Fitting a nanobody to a LytTR-type domain

How does a binder grip a surface that mixes oily side chains, charged groups and exposed backbone? It must cover the nonpolar patches without stranding polar atoms that give up their water. This site, on the HTH LytTR-type domain-containing protein from Bacillus manliponensis, poses that problem across strands, loops and part of a helix. All structures and binding effects here are computed, not measured.

Target sequence: MTLFIAEEKLIIYRKSQINVIPVNEIIFIEKSNKDTLIHTRNKNFSVNYTLKDLELKLPSNFIRCHRSFIINMNLIFEMRNLNENCYSIQFNNCKKDALFNKDNIRKISYLQCLKN

Starting nanobody: QVQLVETGGGLVQAGGSLRLSCAASGRTISTRFMAWFRQAPGTEREFVALIEFLGGTVYADSVKGRFVISRDNDKNMAYLQMNSLKSEDTAIYYCGAGFRLPKTVSEVRSAIRYWGQGTQVTVSS

Predicted complex (target, then binder):
């Protein structure tokens, strides 16, 4: 399996098929058991890359917000205070939530300033 | 639904300070960004400052160095510390919030999903 980003698309080469996923359709990515699941609006894609590997390949609007999650900050619908350690992250048109570790907020060097 | 309530407005002498607060309520949610706009009589509502969920800030040139925006994500609150106030700062100050961070300052107004009712700030000479 070979995975890379080109022209704002995540391209997954498999033995018998190629998956082409627009990066802006990736909602969040989670570690589930031994699998890494890429969630999009319509379907999920299982890959054998780690969250650390994917974090290095994805654009800056994708944030490693938890040891088990990478989220697309552009698709967040709602963030809820879940407990003392985490926010629950809800996305537009997605029934599954992600977690944002509160300790990571200060550790994230993602400073996106709006352009004039 | 999210409801925004501004507090802390009032009358202050030039050179003085005020701290505005904006509480987002109605449920236990945090917004992607919160922003302050202001409107003086006979003018359009103008951008003042924005803070996004991870702490990034943007200021209008007219307030940079004098105003400081901050937020508390757990309480879903935004604050605007206004220092060295001038008569030109007299306006109704509105809090706004949204779920998607726009790419440019000119897009902030249209990206706001919820507005507060506003709080009057009057700076006397």
């Amino acid at each position: 399996m070979t995975l890379f980003i080109a022209e704002e698309k995540l391209i997954i080469y498999r033995k018998s098929q190629i998956n082409v996923i627009p990066v802006n359709e990736i909602i969040f990515i989670e570690k589930s058991n031994k699998d890494t699941l890429i969630h999009t609006r319509n379907k999920n894609f299982s890959v054998n890359y780690t969250l650390k590997d994917l974090e290095l390949k994805l654009p800056s609007n994708f944030i490693r917000c938890h040891r088990s999650f990478i989220i697309n900050m552009n698709l967040i619908f709602e963030m809820r205070n879940l407990n003392e350690n985490c926010y629950s992250i809800q996305f537009n048109n997605c029934k599954k939530d992600a977690l944002f570790n509160k300790d990571n907020i200060r550790k994230i060097s993602y400073l996106q300033c709006l352009k004039n | 639904q999210v409801q925004l309530v501004e507090t802390g407005g009032g009358l202050v002498q030039a050179g003085g300070s005020l701290r505005l607060s904006c509480a987002a309520s109605g449920r236990t949610i945090s917004t992607r960004f919160m922003a302050w706009f202001r409107q003086a009589p006979g003018t359009e509502r103008e951008f003042v400052a924005l803070i996004e969920f991870l702490g990034g800030t943007v200021y209008a040139d007219s307030v940079k160095g004098r105003f400081v925006i901050s937020r508390d994500n757990d309480k879903n609150m935004a604050y605007l510390q206004m220092n060295s106030l001038k008569s030109e700062d007299t306006a109704i100050y509105y809090c706004g919030a949204g779920f998607r961070l726009p790419k440019t300052v000119s897009e902030v107004r249209s990206a706001i999903r919820y507005w507060g009712q506003g709080t009057q700030v009057t700076v006397s000479s």

Numbering runs sequentially along each chain, without an antibody scheme. Every change is in the nanobody, and each trial is compared with the parent sequence, the best design so far.

Do Ile29 to Asn and Phe99 to Ile make a tighter or a looser binder? Prediction: much looser. In the parent sequence, Ile29 in CDR1 rests against target Glu78, while Phe99 in CDR3 only grazes target Ile76 and Phe77. The variant has no reliable placement. Asn is more polar and Ile branches near the backbone, but their effects cannot be separated.

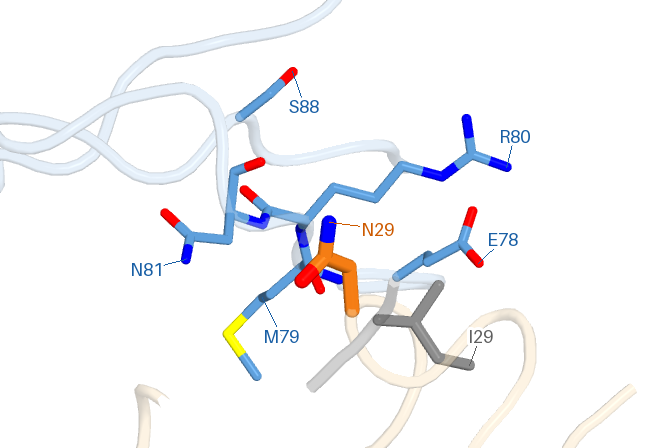
Ile29 to Asn, overlaid on the parent pose near target Glu78, Met79 and Arg80, with the old side chain gray, the new one orange and target residues blue. Dashes in these pictures mark polar contacts in a single prediction; only those that persist from model to model count as bonds in the text.

Do Ser30 to Ala and Gly56 to Ser help or harm binding? Prediction: they help. Ala30 in CDR1 keeps its backbone hydrogen bond and packing with target Met79 and adds contact with target Tyr87. In CDR2, Gly56 merely brushes target Leu111, whereas Ser56 hydrogen-bonds to the backbone of target Tyr110 and Gln112. Framework Asp74 loses a hydrogen bond to target Tyr87 and its salt bridge to target Lys102. Either change could supply the net gain, and both enter the parent sequence.

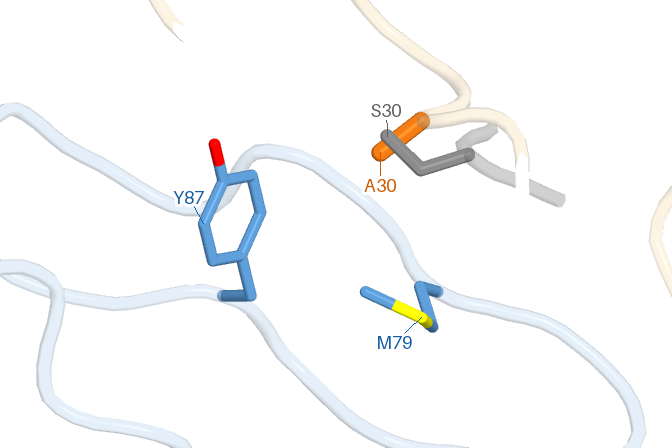
Ser30 to Ala beside target Met79 and Tyr87.

Are Phe53 to His and Ser56 to Thr likely to make the binder stickier? Prediction: no, far less sticky. Phe53 in CDR2 lies against target Met79, Tyr87 and Ile105, a largely nonpolar patch that may suit histidine poorly. Thr keeps the hydroxyl at 56 but adds a methyl group. With no dependable model of the complex, neither can be singled out.

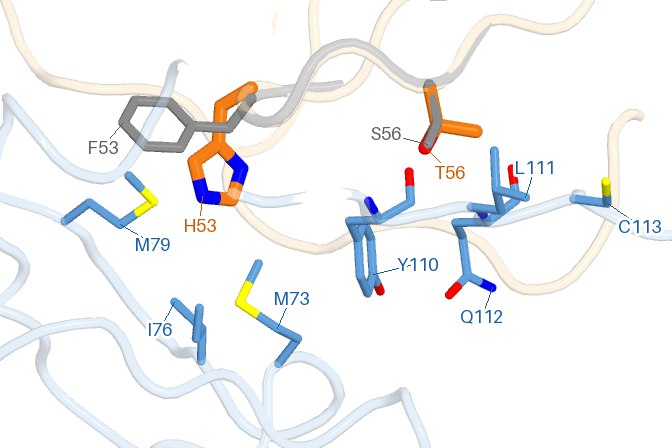
Phe53 to His and Ser56 to Thr, overlaid on the parent pose near target Met79, Tyr110 and Gln112.

Is Lys103 to Pro bad news for binding? Prediction: yes, binding suffers greatly. Lys103 in CDR3 makes a backbone-to-backbone hydrogen bond with target Lys115. Proline lacks an amide hydrogen and restricts the backbone, which may upset this pairing, although the variant's placement is too uncertain to show how.

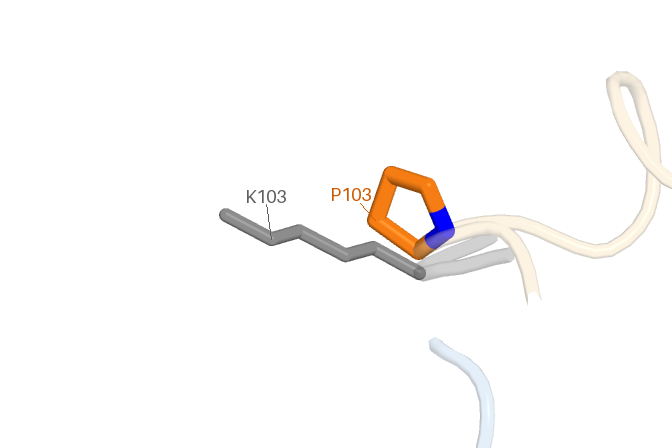
Lys103 to Pro, overlaid on the parent pose, with no target residue near enough to draw.

With Leu54 to Met and Leu101 to Phe, is binding tighter or looser? Prediction: far looser. Leu54 in CDR2 nestles among target Met73, Phe100, Ile105 and Tyr110, and Leu101 in CDR3 meets target Gln112 and Leu114. Both replacements are hydrophobic, yet no clear binding arrangement emerges, suggesting that shape matters at one or both positions.

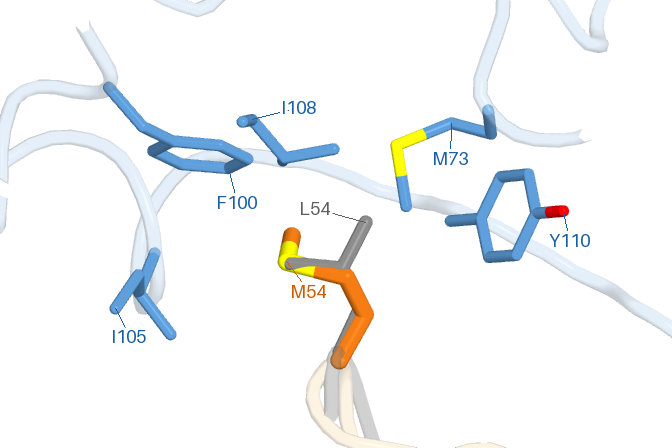
Leu54 to Met, overlaid on the parent pose among target Met73, Phe100, Ile105 and Tyr110.

Do Ile29 to Glu and Val58 to Met help or harm? Prediction: they harm binding severely. Ile29 now touches target Glu78 and Arg80, so a carboxylate here would face repulsion as well as attraction. Met lengthens the CDR2 side chain that meets target Leu114. The complex cannot be modelled with confidence, and the cause stays open.

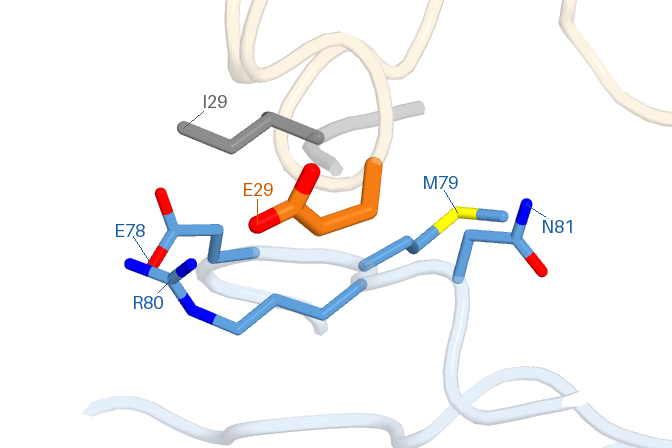
Ile29 to Glu, overlaid on the parent pose near target Glu78 and Arg80.

Will Leu101 to Gln and Val105 to Asn make the binder stickier? Prediction: no, much less sticky. Gln puts a polar amide where Leu101 covers target Leu114. Val105 in CDR3 pairs its backbone with target Lys115, and Asn is less inclined to an extended shape. Either could explain why the variant finds no trustworthy fit.

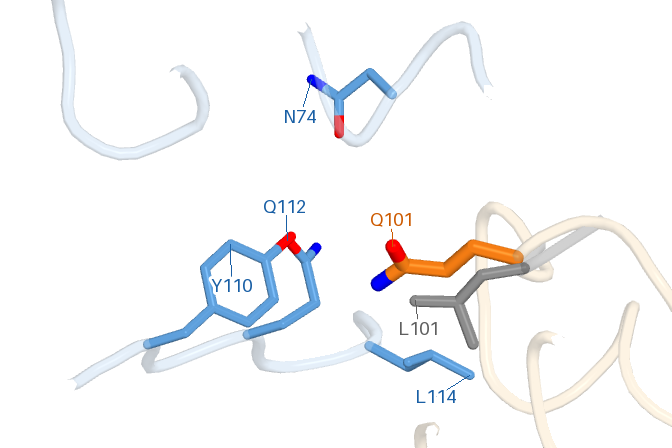
Leu101 to Gln, overlaid on the parent pose near target Gln112 and Leu114.

Are Arg27 to Asn and Ile29 to Tyr bad news for binding? Prediction: yes, very bad news. Arg27 in CDR1 hardly reaches target Asn81, while Ile29 sits against target Glu78 and Arg80. A tyrosine ring may crowd that spot, but the variant's position is unresolved and Asn27 may also contribute.

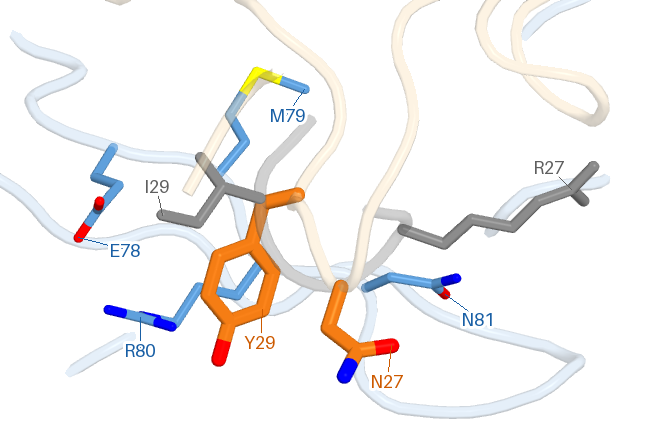
Arg27 to Asn and Ile29 to Tyr, overlaid on the parent pose near target Glu78, Arg80 and Asn81.

Do Leu54 to Asp and Val105 to Gln tighten or loosen binding? Prediction: they loosen it greatly. Asp brings a charge into the nonpolar cluster around target Met73 and Phe100, which is usually costly. Gln alters a residue whose backbone pairs with target Lys115. No convincing complex is available to tell these effects apart.

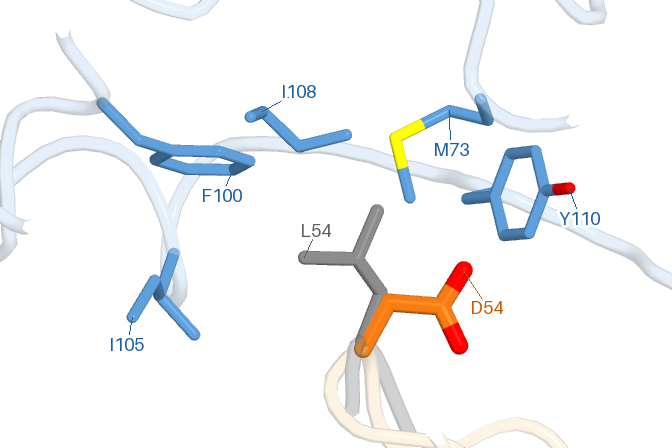
Leu54 to Asp, overlaid on the parent pose among target Met73, Phe100 and Tyr110.

Does Ile29 to Leu help or harm binding? Prediction: it helps. Both residues lie against target Glu78 and Arg80, so the contacts do not explain the gain. Leucine branches farther from the backbone and may fit better along the carbon stems of those charged side chains. Leu29 joins the parent sequence.

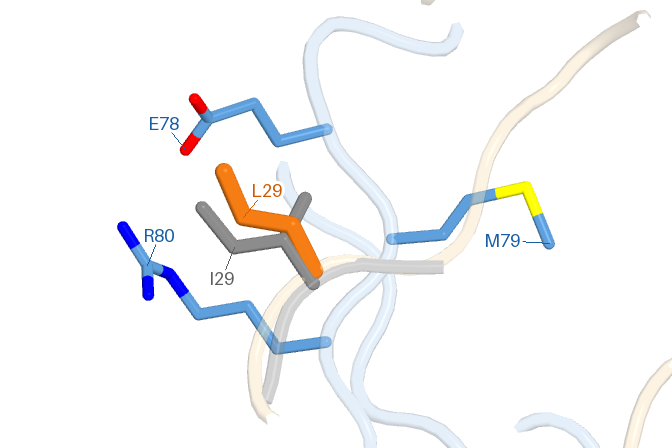
Ile29 to Leu beside target Glu78, Met79 and Arg80.

Is Ser56 to Gly likely to make the binder stickier? Prediction: no, less sticky. Without the hydroxyl, the hydrogen bonds to the backbone of target Tyr110 and Gln112 disappear, leaving only a faint touch on Tyr110. Binder Arg32 also loses a hydrogen bond to target Met73, and binder Leu101 leaves target Gln112. Serine appears useful in this setting and stays.

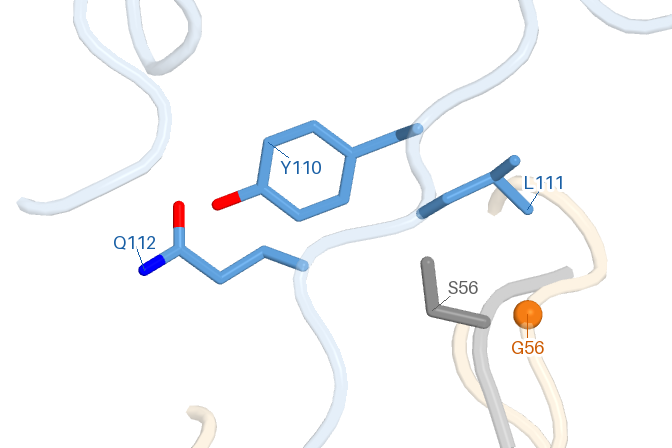
Ser56 to Gly beside target Tyr110, Leu111 and Gln112.

Is Leu101 to Trp bad news for binding? Prediction: yes, binding suffers. Trp keeps both partners, target Gln112 and Leu114. Elsewhere, binder Val105 gains target Leu114, and binder Phe53 trades target Tyr87 for Met73. The large ring may shift the overall fit, though the contacts give no definite reason for the decline.

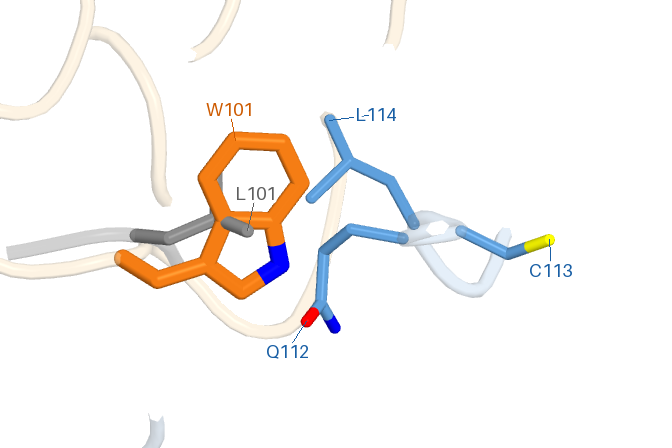
Leu101 to Trp beside target Gln112, Cys113 and Leu114.

Do Leu29 to Ile and Lys103 to Phe give a tighter or a looser binder? Prediction: a much looser one. The variant has no credible placement, whereas earlier designs with Ile29 do, so suspicion falls on Phe103. Unlike proline, Phe keeps its amide hydrogen, and the backbone bond to target Lys115 does not by itself explain this result.

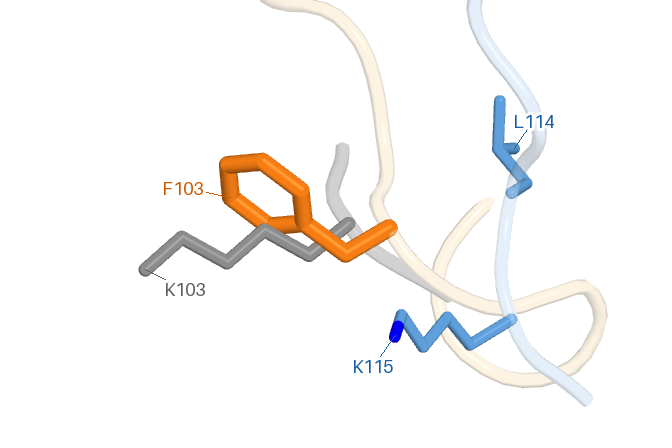
Lys103 to Phe, overlaid on the parent pose near target Leu114 and Lys115.

Do Leu29 to Ser and Leu54 to Ile help or harm? Prediction: they harm binding greatly. Ser offers little surface to target Glu78 and Arg80. Ile moves a branch within the cluster around Leu54, which now includes target Ile63. Either could spoil the packing, but the modelled arrangement is too doubtful to say.

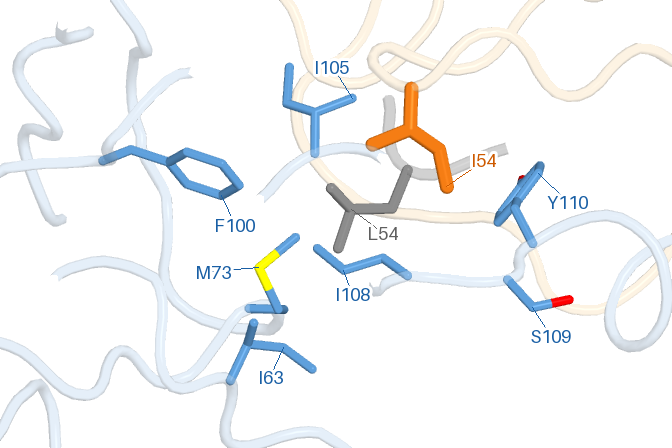
Leu54 to Ile among target Ile63, Met73, Phe100, Ile105 and Tyr110.

Should Glu52 to Gly and Lys103 to Arg make the binder stickier? Prediction: no, far less sticky. Gly removes the CDR2 side chain that leans on target Tyr110 and makes the loop more flexible. Arg preserves the charge at 103, but that does not secure a well-defined complex. Responsibility could lie with either change.

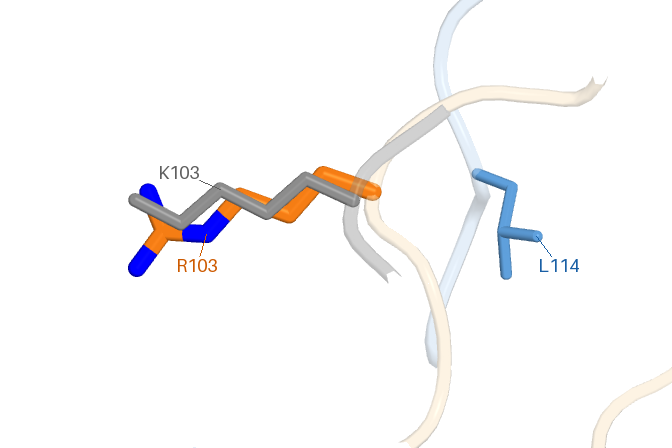
Lys103 to Arg, overlaid on the parent pose near target Leu114.

Are Ser56 to Gly and Phe99 to Leu bad news for binding? Prediction: no, binding improves. Gly56 again gives up its hydrogen bonds, and Leu99 only skims target Phe77 and Glu78. However, neighboring binder Arg100 now lies against target Phe77 and hydrogen-bonds to its backbone, while binder Leu50 regains target Leu114. Since Gly56 alone is predicted to weaken this same parent, Leu99 is the likely source of the gain, perhaps by letting CDR3 settle differently. Both changes carry forward.

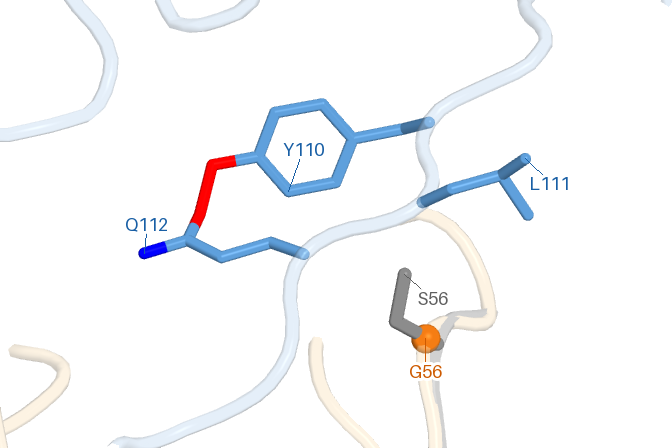
Ser56 to Gly beside target Tyr110, Leu111 and Gln112.

With Arg27 to Lys and Leu99 to Gly, is binding tighter or looser? Prediction: much looser. Arg27 now hydrogen-bonds to target Asn81 through its own backbone, which Lys could also do. Gly99 may leave the loop beside Arg100 unsupported. The variant's fit remains uncertain, so neither change is established as the cause.

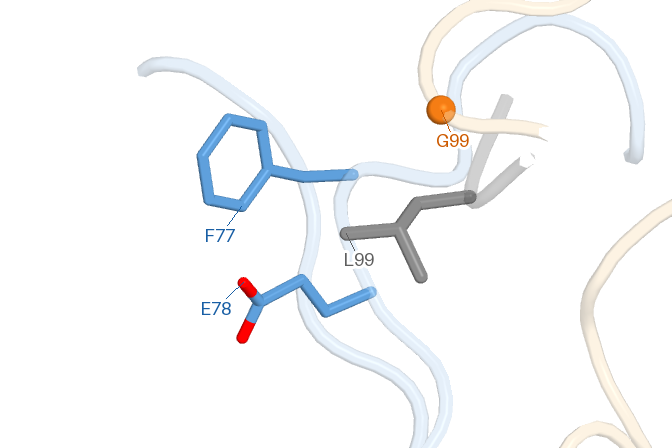
Leu99 to Gly, overlaid on the parent pose near target Phe77 and Glu78.

The best design overall differs from the start by Ile29 to Leu, Ser30 to Ala and Phe99 to Leu, with position 56 back at glycine. It is predicted to bind far better than the start, through a confidently modelled interface.

Final nanobody: QVQLVETGGGLVQAGGSLRLSCAASGRTLATRFMAWFRQAPGTEREFVALIEFLGGTVYADSVKGRFVISRDNDKNMAYLQMNSLKSEDTAIYYCGAGLRLPKTVSEVRSAIRYWGQGTQVTVSS

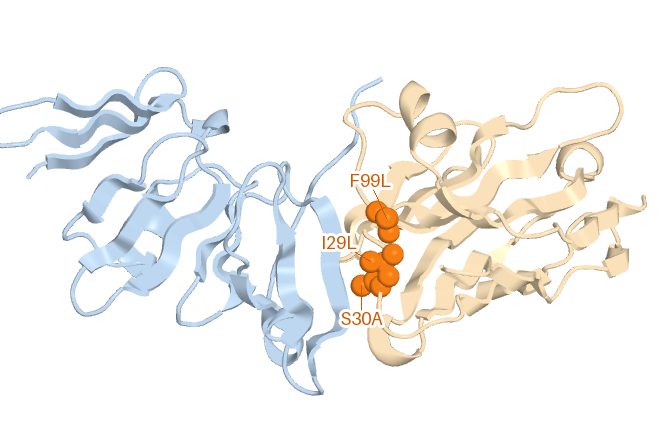
The whole final complex, with the target pale blue, the binder pale orange and side chains that differ from the start as orange spheres.

The predictions favor a nonpolar center held between two stretches of backbone pairing. At the center, binder Phe53 and Leu54 cover target Ile63, Met73, Met79, Tyr87, Phe100, Ile105 and Tyr110. On one side, binder Thr28 and a small Ala30 pair with target Asn81 and Met79, with leucine preferred at 29. On the other, binder Lys103 and Val105 pair with target Lys115, while aliphatic Leu50, Val58 and Leu101 surround target Leu114. Leucine at 99 appears to help binder Arg100 reach target Phe77, and serine at 56 is useful in one setting but absent from the best design.

The predictions argue against proline at 103 and tryptophan at 101. They also discourage polar or charged replacements at 29, 53, 54, 101 and 105, and even similar side chains at 54 and 103, although that evidence comes from paired changes and is less certain.